# Reading a nanobody's interface with a YdhG-like protein

Let's begin with the target, a YdhG-like domain-containing protein: MENSIINPLQHYYEKQETATRECLLALKSIVLSVDENIVYKRKYQIPFFCYNELNLGFLWVHRKKIIVGFVEDKRFSSFNVERKKHSITTLEVNPLDDIPVDEIKQAFRQLITKYKH

And here is the starting nanobody, our binder: EVQLVESGGGLVKPGGSLRLSCAASGFTVSDNPMFWFRQAPGKEREFVSAIMFWGAINYADSVKGRFTISRDNAKNSLYLQMNSLRAEDTAVYYCVTEIDEGGENYEYWGQGTLVTVSS

Modelled complex:
């Protein structure tokens, strides 16, 4: 568990409109609920999730919507540094709509299953 | 061996335009996030724009609509087109990347290029 005196992402959330901020916090909780080994941190200036040392996902605000990124970190099965390190798919969430909780959870579970072997 | 070399800075009148370039070596720009930061005299470094390795683009509110970030993967280069320049855009502009090695991110910063906006 990362032990920070000051939440490094507090400013990222505080600058958002209320609906967007609340949706980000809900999404954070949803992703963290998938596996106790998911670590939440700031990477690339945005909220990021890692599974052990591997990239797992991110939350990115774009034009009043939230892009949930699903990151397959290929370092778990590859050693060639000259090859593409990540494969990424995305899901767009409108903060004013219901969050597709089951779809998001299942996508992250599938990624974590790949990392466990 | 990671190197970022900015160019294209200079003196320009308010309302003018400049295009900054960043030549990258030692890594692939399309596989890593690329950022522009700036630092005005006596101020902290400030985020300007980013293009992520998945293609997502973000701008600071103060530059939206005036600045455009882009990259050329064949030339391994990053660009910042700056239009409608204002005195408050005066700063040293830095090309930055974050490279993930073994689960840890390492920041690499260029030397910077000076942009002065003055009448």
């Amino acid at each position: 568990m990362e032990n920070s005196i000051i939440n490094p992402l507090q400013h990222y959330y505080e600058k958002q409109e209320t609906a967007t901020r609340e949706c980000l916090l809900a999404l954070k909780s949803i992703v963290l609920s998938v596996d106790e080994n998911i670590v939440y941190k700031r990477k690339y200036q945005i909220p990021f999730f890692c599974y052990n040392e591997l990239n797992l996902g991110f939350l990115w605000v774009h034009r009043k919507k939230i892009i949930v990124g699903f990151v397959e970190d290929k370092r778990f099965s590859s050693f060639n540094v000259e090859r593409k390190k990540h494969s990424i798919t995305t899901l767009e969430v409108n903060p004013l709509d219901d969050i597709p909780v089951d779809e998001i959870k299942q996508a992250f579970r599938q990624l974590i299953t790949k990392y466990k072997h | 061996e990671v190197q970022l070399v900015e160019s294209g800075g200079g003196l320009v009148k308010p309302g003018g335009s400049l295009r900054l370039s960043c030549a990258a070596s030692g890594f692939t720009v399309s596989d890593n996030p690329m950022f522009w930061f700036r630092q005005a005299p006596g101020k902290e470094r400030e985020f300007v724009s980013a293009i992520m390795f998945w293609g997502a683009i973000n701008y600071a509110d103060s530059v939206k609509g005036r600045f455009t970030i882009s990259r050329d993967n064949a030339k391994n280069s990053l660009y910042l087109q700056m239009n409608s320049l204002r005195a408050e855009d005066t700063a040293v502009y830095y090309c930055v990347t974050e490279i993930d090695e073994g689960g840890e991110n390492y920041e690499y910063w260029g030397q910077g290029t000076l942009v002065t906006v003055s009448s």

We'll number residues sequentially along each chain, without an antibody scheme. At the site, the target offered a loop carrying Y44 and Q45, a largely hydrophobic strand surface including I46, F58, W60 and I88, and the basic residues K43 and R75. The binder's CDR1 met the loop, CDR2 covered the strands, and CDR3 reached the charges.

Every structure here was computed, and every change in binding reflects how a structure prediction model rated the interface, with nothing measured. A script made each design by editing the best one so far, which I'll call the working design. That was always the comparison, and edits were discarded unless I say they were kept.

## The CDR loops and the basic patch

The first design combined D31W in CDR1 with G103N in CDR3. D31 had only grazed the target's R83, and G103 its K43 and E53. Our model estimated that the pair diminished binding. It could not place this binder with confidence, and such faint original contacts don't explain the loss.

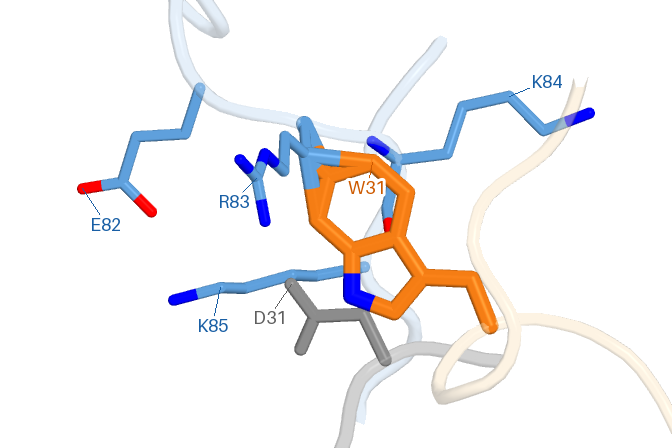
D31W near the target's R83, K84 and K85, with the old side chain gray, the new one orange and target residues blue. These views use one predicted model apiece and draw its polar contacts as dashes; the text follows the consensus of the predictions, so the two can differ.

Next came F35L and D100E. F35 had rested against the target's Y44 and Q45, while D100 formed salt bridges with K43 and R75. The complex was predicted to form less readily. No reliable structure emerged, so either the lost ring or the longer acid could have been responsible.

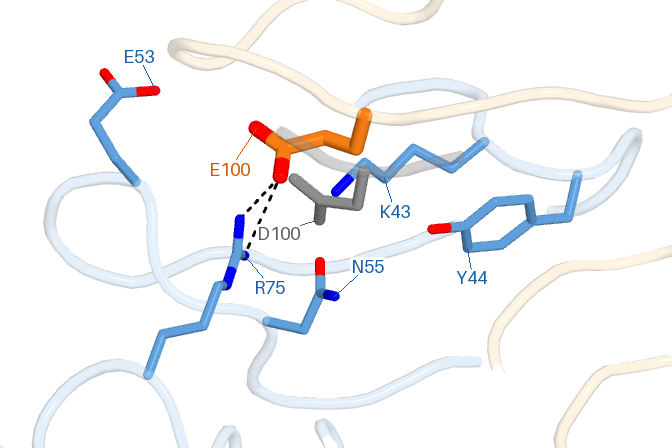
D100E among the target's K43, N55 and R75.

Another design paired W54I with D100S, changing a tryptophan that lay on the target's I46, F58 and I88, and that same bridging aspartate. The prediction was a far looser binder. Its position was uncertain, but shrinking both side chains plausibly weakened two separate patches at once.

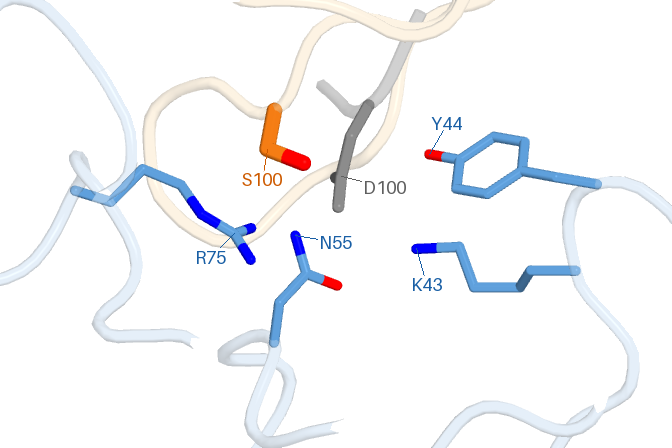
D100S beside the target's K43, Y44, N55 and R75.

## CDR2 and the surface around W60

Now consider M52F and N58D, both in CDR2. M52 had leaned on the target's Y44, and N58 had scarcely reached W60. Our model estimated that these edits greatly boosted binding, and this became the working design. F52 packed against the target's I46 and W60, while D58 touched W60 and hydrogen-bonded to it. The binder's E98 also gained a hydrogen bond to Q45. Tryptophan offers both a broad ring and an NH donor, so a phenyl ring and a carboxylate may have suited it together.

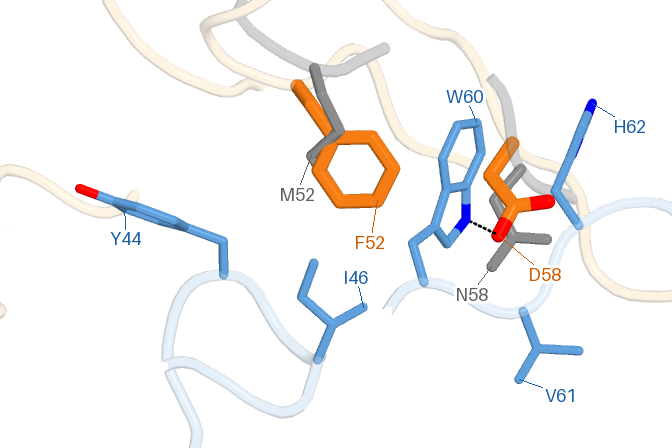
M52F and N58D with the target's Y44, I46 and W60.

From there, D58E and D100E lengthened two acids. D58 had bonded to the target's W60, and D100 to K43, R75 and N55. The complex was expected to form much less readily. E58 still touched W60 and E100 kept the salt bridges, but the hydrogen bonds to W60, N55 and R75 disappeared, as did E98's to Q45. Charge was unchanged, which suggests that reach and geometry mattered.

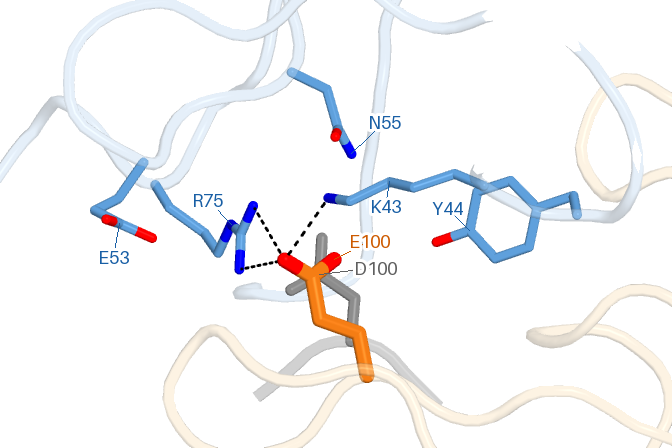
D100E with the target's K43, E53, N55 and R75.

F53Q and E98N introduced two amides. F53 had nestled among the target's Y44, F48, H86 and I88, and E98 had hydrogen-bonded to Q45 and the Y44 backbone. The modelled result was a much looser binder, with no dependable pose. Glutamine probably suited that aromatic pocket poorly, and asparagine may have been too short to reach the loop.

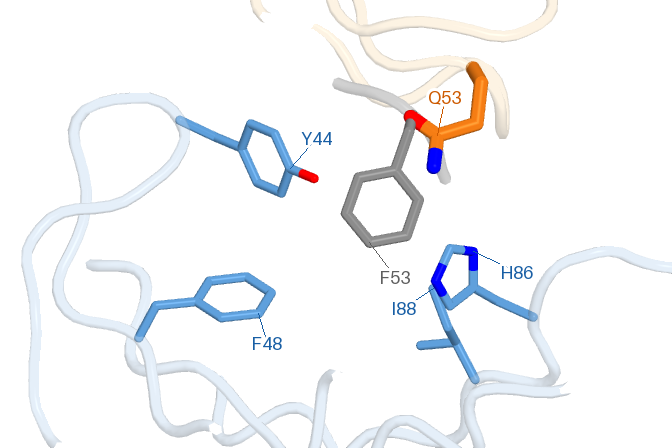
F53Q, laid onto the earlier design's pose, among the target's Y44, F48, H86 and I88.

What about D58W with E107R? D58 had held the target's W60, and E107 in CDR3 had formed a salt bridge with R42. Our model estimated that binding fell sharply, and it found no convincing arrangement. I would suspect both the lost hydrogen-bond acceptor and the positive charge introduced near R42.

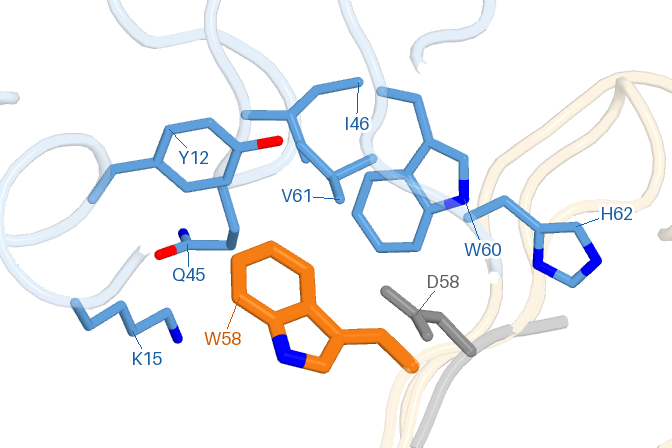
D58W near the target's I46, W60 and H62.

## The Y44 loop and its neighboring strands

E98M and G103R came next. E98 had bonded to the target's Y44 and Q45, while G103 had only brushed K41 and E53. The complex was predicted to form far less readily. R103 made a salt bridge with E53 and a backbone hydrogen bond to K41. M98 lay against the loop without hydrogen bonds, and the binder's F35 lost touch with Q45. Losing the polar hold on that loop probably outweighed the arginine's new contacts.

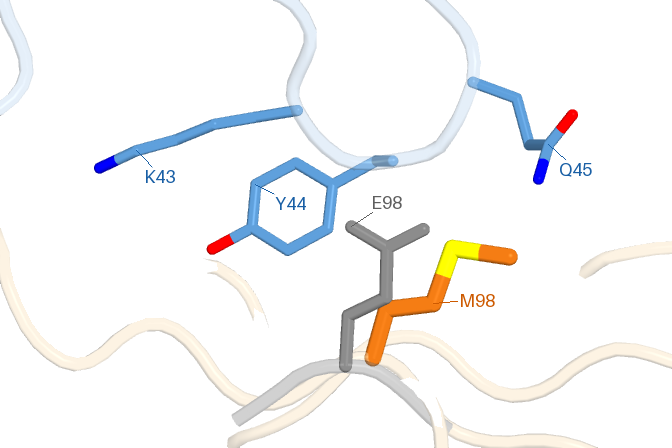
E98M beside the target's K43, Y44 and Q45.

F35S and G102S replaced the ring on the target's Y44 and Q45 and a glycine just within reach of E53. The prediction was a looser binder. S35 had no stable contact, and S102 only skimmed E53 and R75. Elsewhere, the binder's framework residue F37 left Q45, and the hydrogen bonds from D58 to W60 and E98 to Q45 vanished. The ring may therefore have helped seat the wider interface.

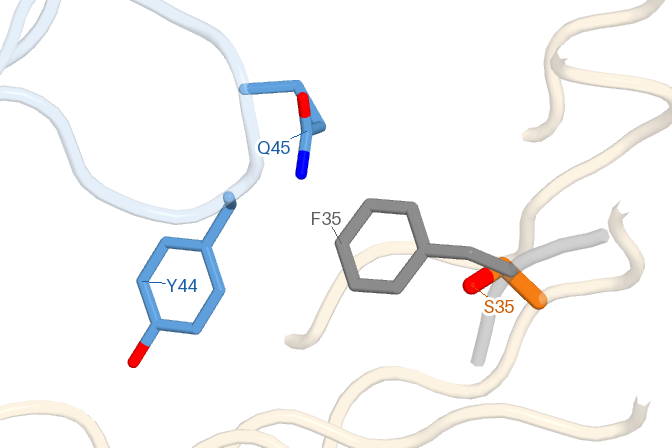
F35S facing the target's Y44 and Q45.

W54D and G102D put acids in place of the tryptophan covering the target's I46, F58 and I88 and the glycine near E53. Our model estimated that they greatly diminished binding. Without a trustworthy structure we can only infer why: burying a charge on hydrophobic strands is costly, and E53 could have repelled D102.

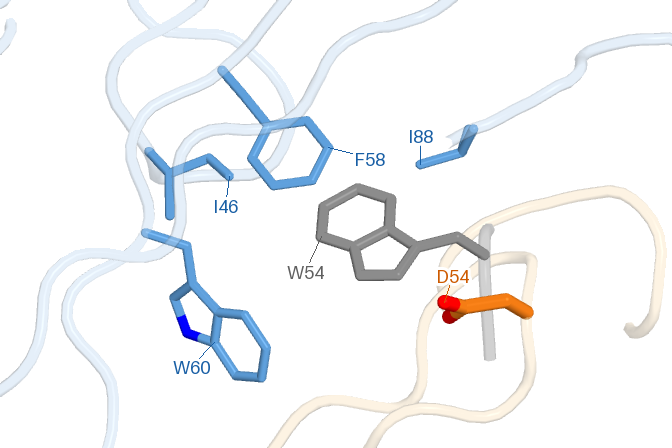
W54D, laid onto the earlier design's pose, with the target's I46, F58, W60 and I88.

## Across CDR2 and CDR3

Then came I57V and N105F. I57 had made glancing contact with the target's W60 and H62, and N105 had rested on K43. The complex was expected to form less readily. V57 stayed peripheral, and F105 touched both K43 and Y44, so the contacts offered no clear explanation.

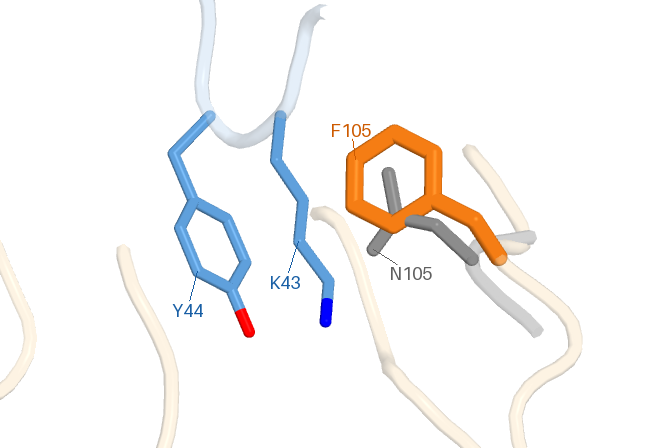
N105F next to the target's K43 and Y44.

D58E returned alongside N105E, changing the residues that met the target's W60 and K43, respectively. The computed outcome was a looser binder. This time E58 kept the W60 hydrogen bond, and E105 formed salt bridges with K41 and K43, although the binder's E98 lost its bond to Q45. Notice that new salt bridges did not guarantee a gain. Perhaps these longer, flexible acids cost more to hold in place.

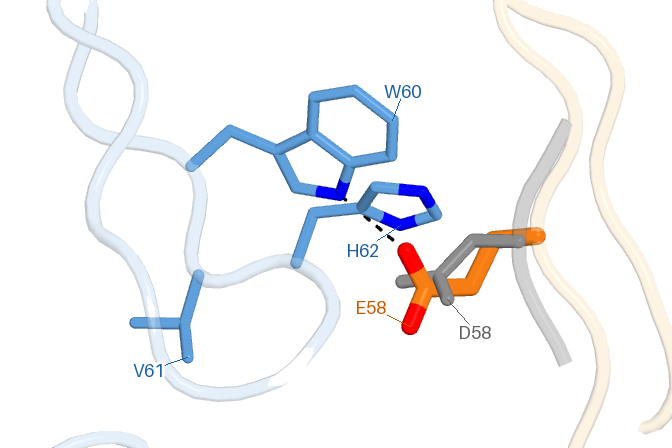
D58E beside the target's W60, V61 and H62.

E98M and E107L swapped two CDR3 acids for hydrophobic residues. E98 had bonded to the target's Y44 loop, and E107 had paired with R42. Our model estimated a large drop in binding. The pose was unresolved, but neither replacement could supply those polar interactions, and both designs containing M98 had now fared badly.

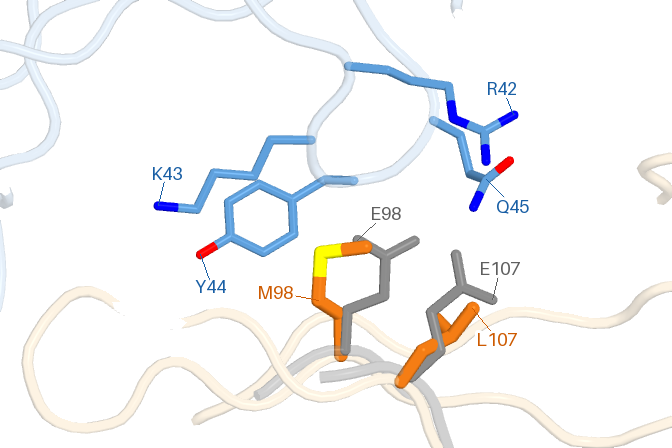
E98M and E107L, laid onto the earlier design's pose, with the target's R42, K43, Y44 and Q45.

F52I and F53Y altered adjacent CDR2 rings. F52 had covered the target's I46 and W60, and F53 had filled the pocket of Y44, F48, H86 and I88. The complex was predicted to form far less readily, and its geometry was uncertain. Isoleucine may have fitted W60 poorly, or tyrosine's hydroxyl may have crowded the pocket.

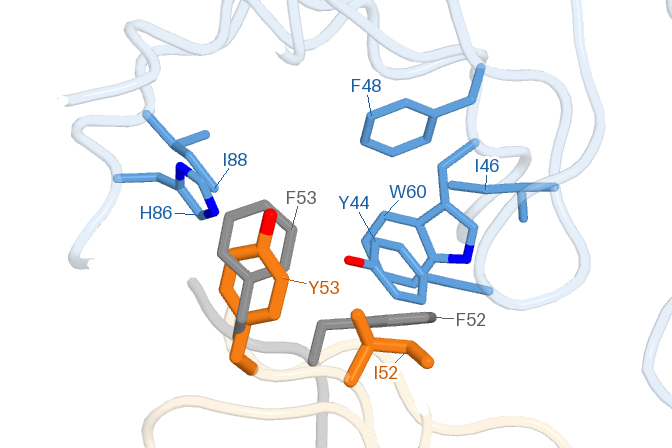
F52I and F53Y among the target's Y44, I46, F48, W60, H86 and I88.

## Around K43, Y44 and R75

Now take P33T with D100Q. P33 in CDR1 had sat against the target's Y44, while D100 had salt bridges with K43 and R75 and a hydrogen bond to N55. The prediction was a tighter binder, and both edits entered the working design. T33 still touched Y44, and Q100 rested on R75 without the salt bridges. Contacts shifted along CDR3: the backbones of G102 and G103 bonded to R75 and K43, respectively, and E104 paired with K41, while E107 lost R42. That redistribution may have repaid the lost charge, though neither edit was tested alone.

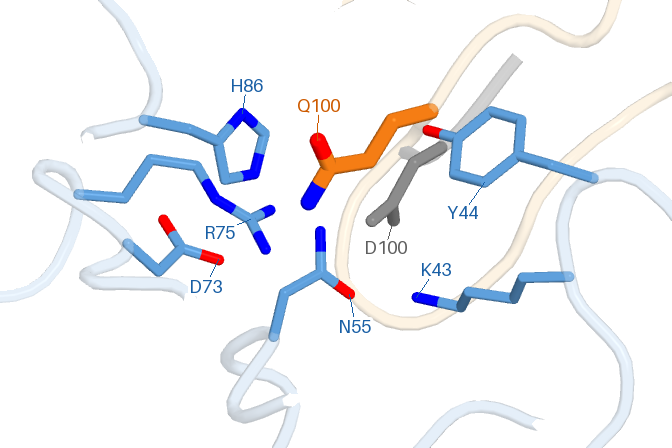
D100Q with the target's K43, N55, D73 and R75.

On that background, F35Y and N105Y introduced two tyrosines. F35 had packed against the target's Y44 and Q45, and N105 had touched K43 and hydrogen-bonded to Y44. Our model estimated that the edits strongly diminished binding. It gave no firm placement, but extra bulk around Y44 was a plausible cause.

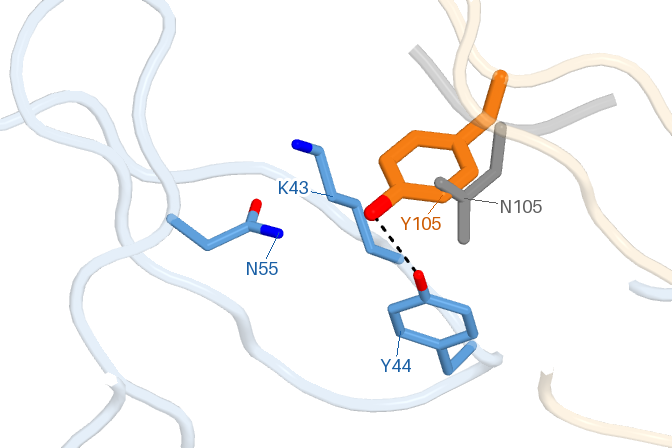
N105Y near the target's K43, Y44 and N55.

F52W and G102E enlarged a ring lying on the target's Y44 and W60 and a glycine whose backbone bonded to R75. The complex was expected to form much less readily. W52 kept its partners and added a hydrogen bond to the Y44 backbone, and the binder's Q100 gained hydrogen bonds too. But E102 merely grazed E53, and the links from binder positions 102, 103 and 104 to R75, K43 and K41 were lost. Disturbing that stretch of CDR3 may have outweighed the gains.

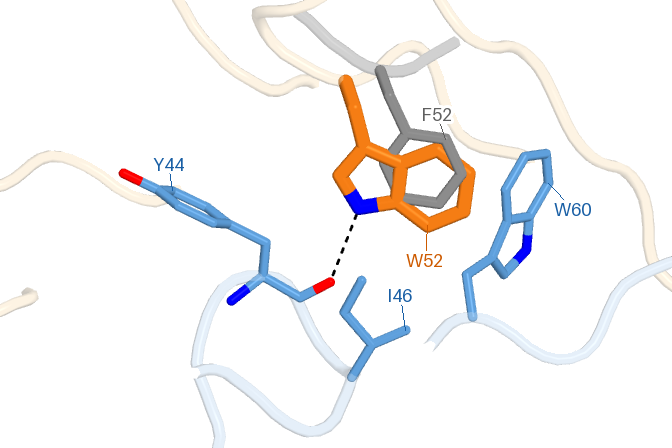
F52W with the target's Y44, I46 and W60.

G103R appeared again, now with N105D. G103 had bonded through its backbone to the target's K41 and K43, and N105 had contacted K43 and Y44. The modelled result was a tighter binder, and both edits were kept. R103 retained the K41 bond, hydrogen-bonded to N52 and lay along N52 and E53. D105 formed salt bridges with K41 and K43, and the binder's D31 gained one with K85, although the hydrogen bonds from E98 to Q45 and G102 to R75 went. A short acid probably suited the lysine pair, but we can't separate its contribution from the arginine's.

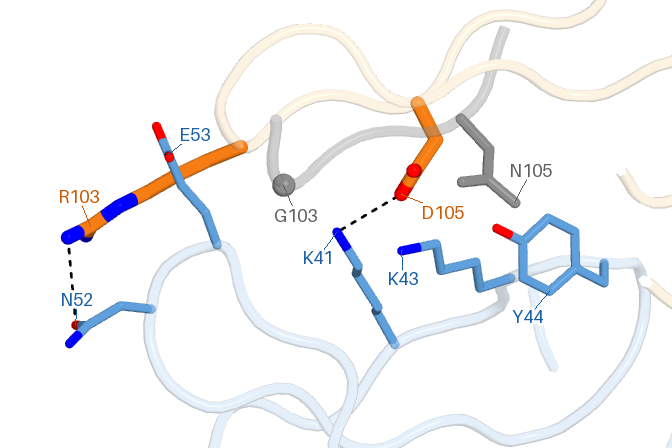
G103R and N105D among the target's K41, K43, N52 and E53.

## The whole interface

That design was the best overall, with far better predicted binding than the start. It carried P33T, M52F, N58D, D100Q, G103R and N105D, and its interface was modelled with confidence.

Here is its sequence: EVQLVESGGGLVKPGGSLRLSCAASGFTVSDNTMFWFRQAPGKEREFVSAIFFWGAIDYADSVKGRFTISRDNAKNSLYLQMNSLRAEDTAVYYCVTEIQEGREDYEYWGQGTLVTVSS

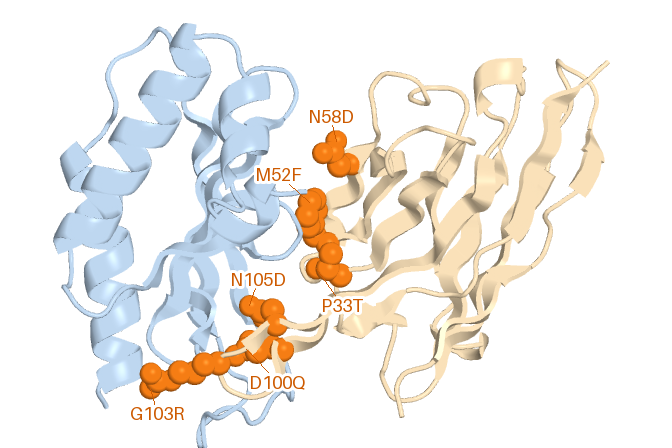
The final complex, with the target pale blue, the binder pale orange and side chains that differ from the start as orange spheres.

So what does this target want from a binder? The predictions favored an aromatic core: the binder's F52 against Y44 and W60, F53 in the pocket beside F48, and W54 over F58 and I88. They favored T33, F35 and F37 around the target's Y44 loop, with E98 bonding to its backbone, and a short acid at binder position 58 to meet W60.

In CDR3, they favored well-placed polar groups. Q100 ended up hydrogen-bonded to the target's K43, R75 and the E53 backbone, R103 lay along N52 and E53, and D105 paired with K41 and K43.

They disfavored designs that resized the core's rings or made them polar, put methionine at 98, lengthened the acid at 58, replaced G102 or E107, or placed a ring at 105. Because every edit came with a partner, these preferences remain inferences. Together they point toward close-fitting rings on the hydrophobic surface, surrounded by polar side chains of suitable reach.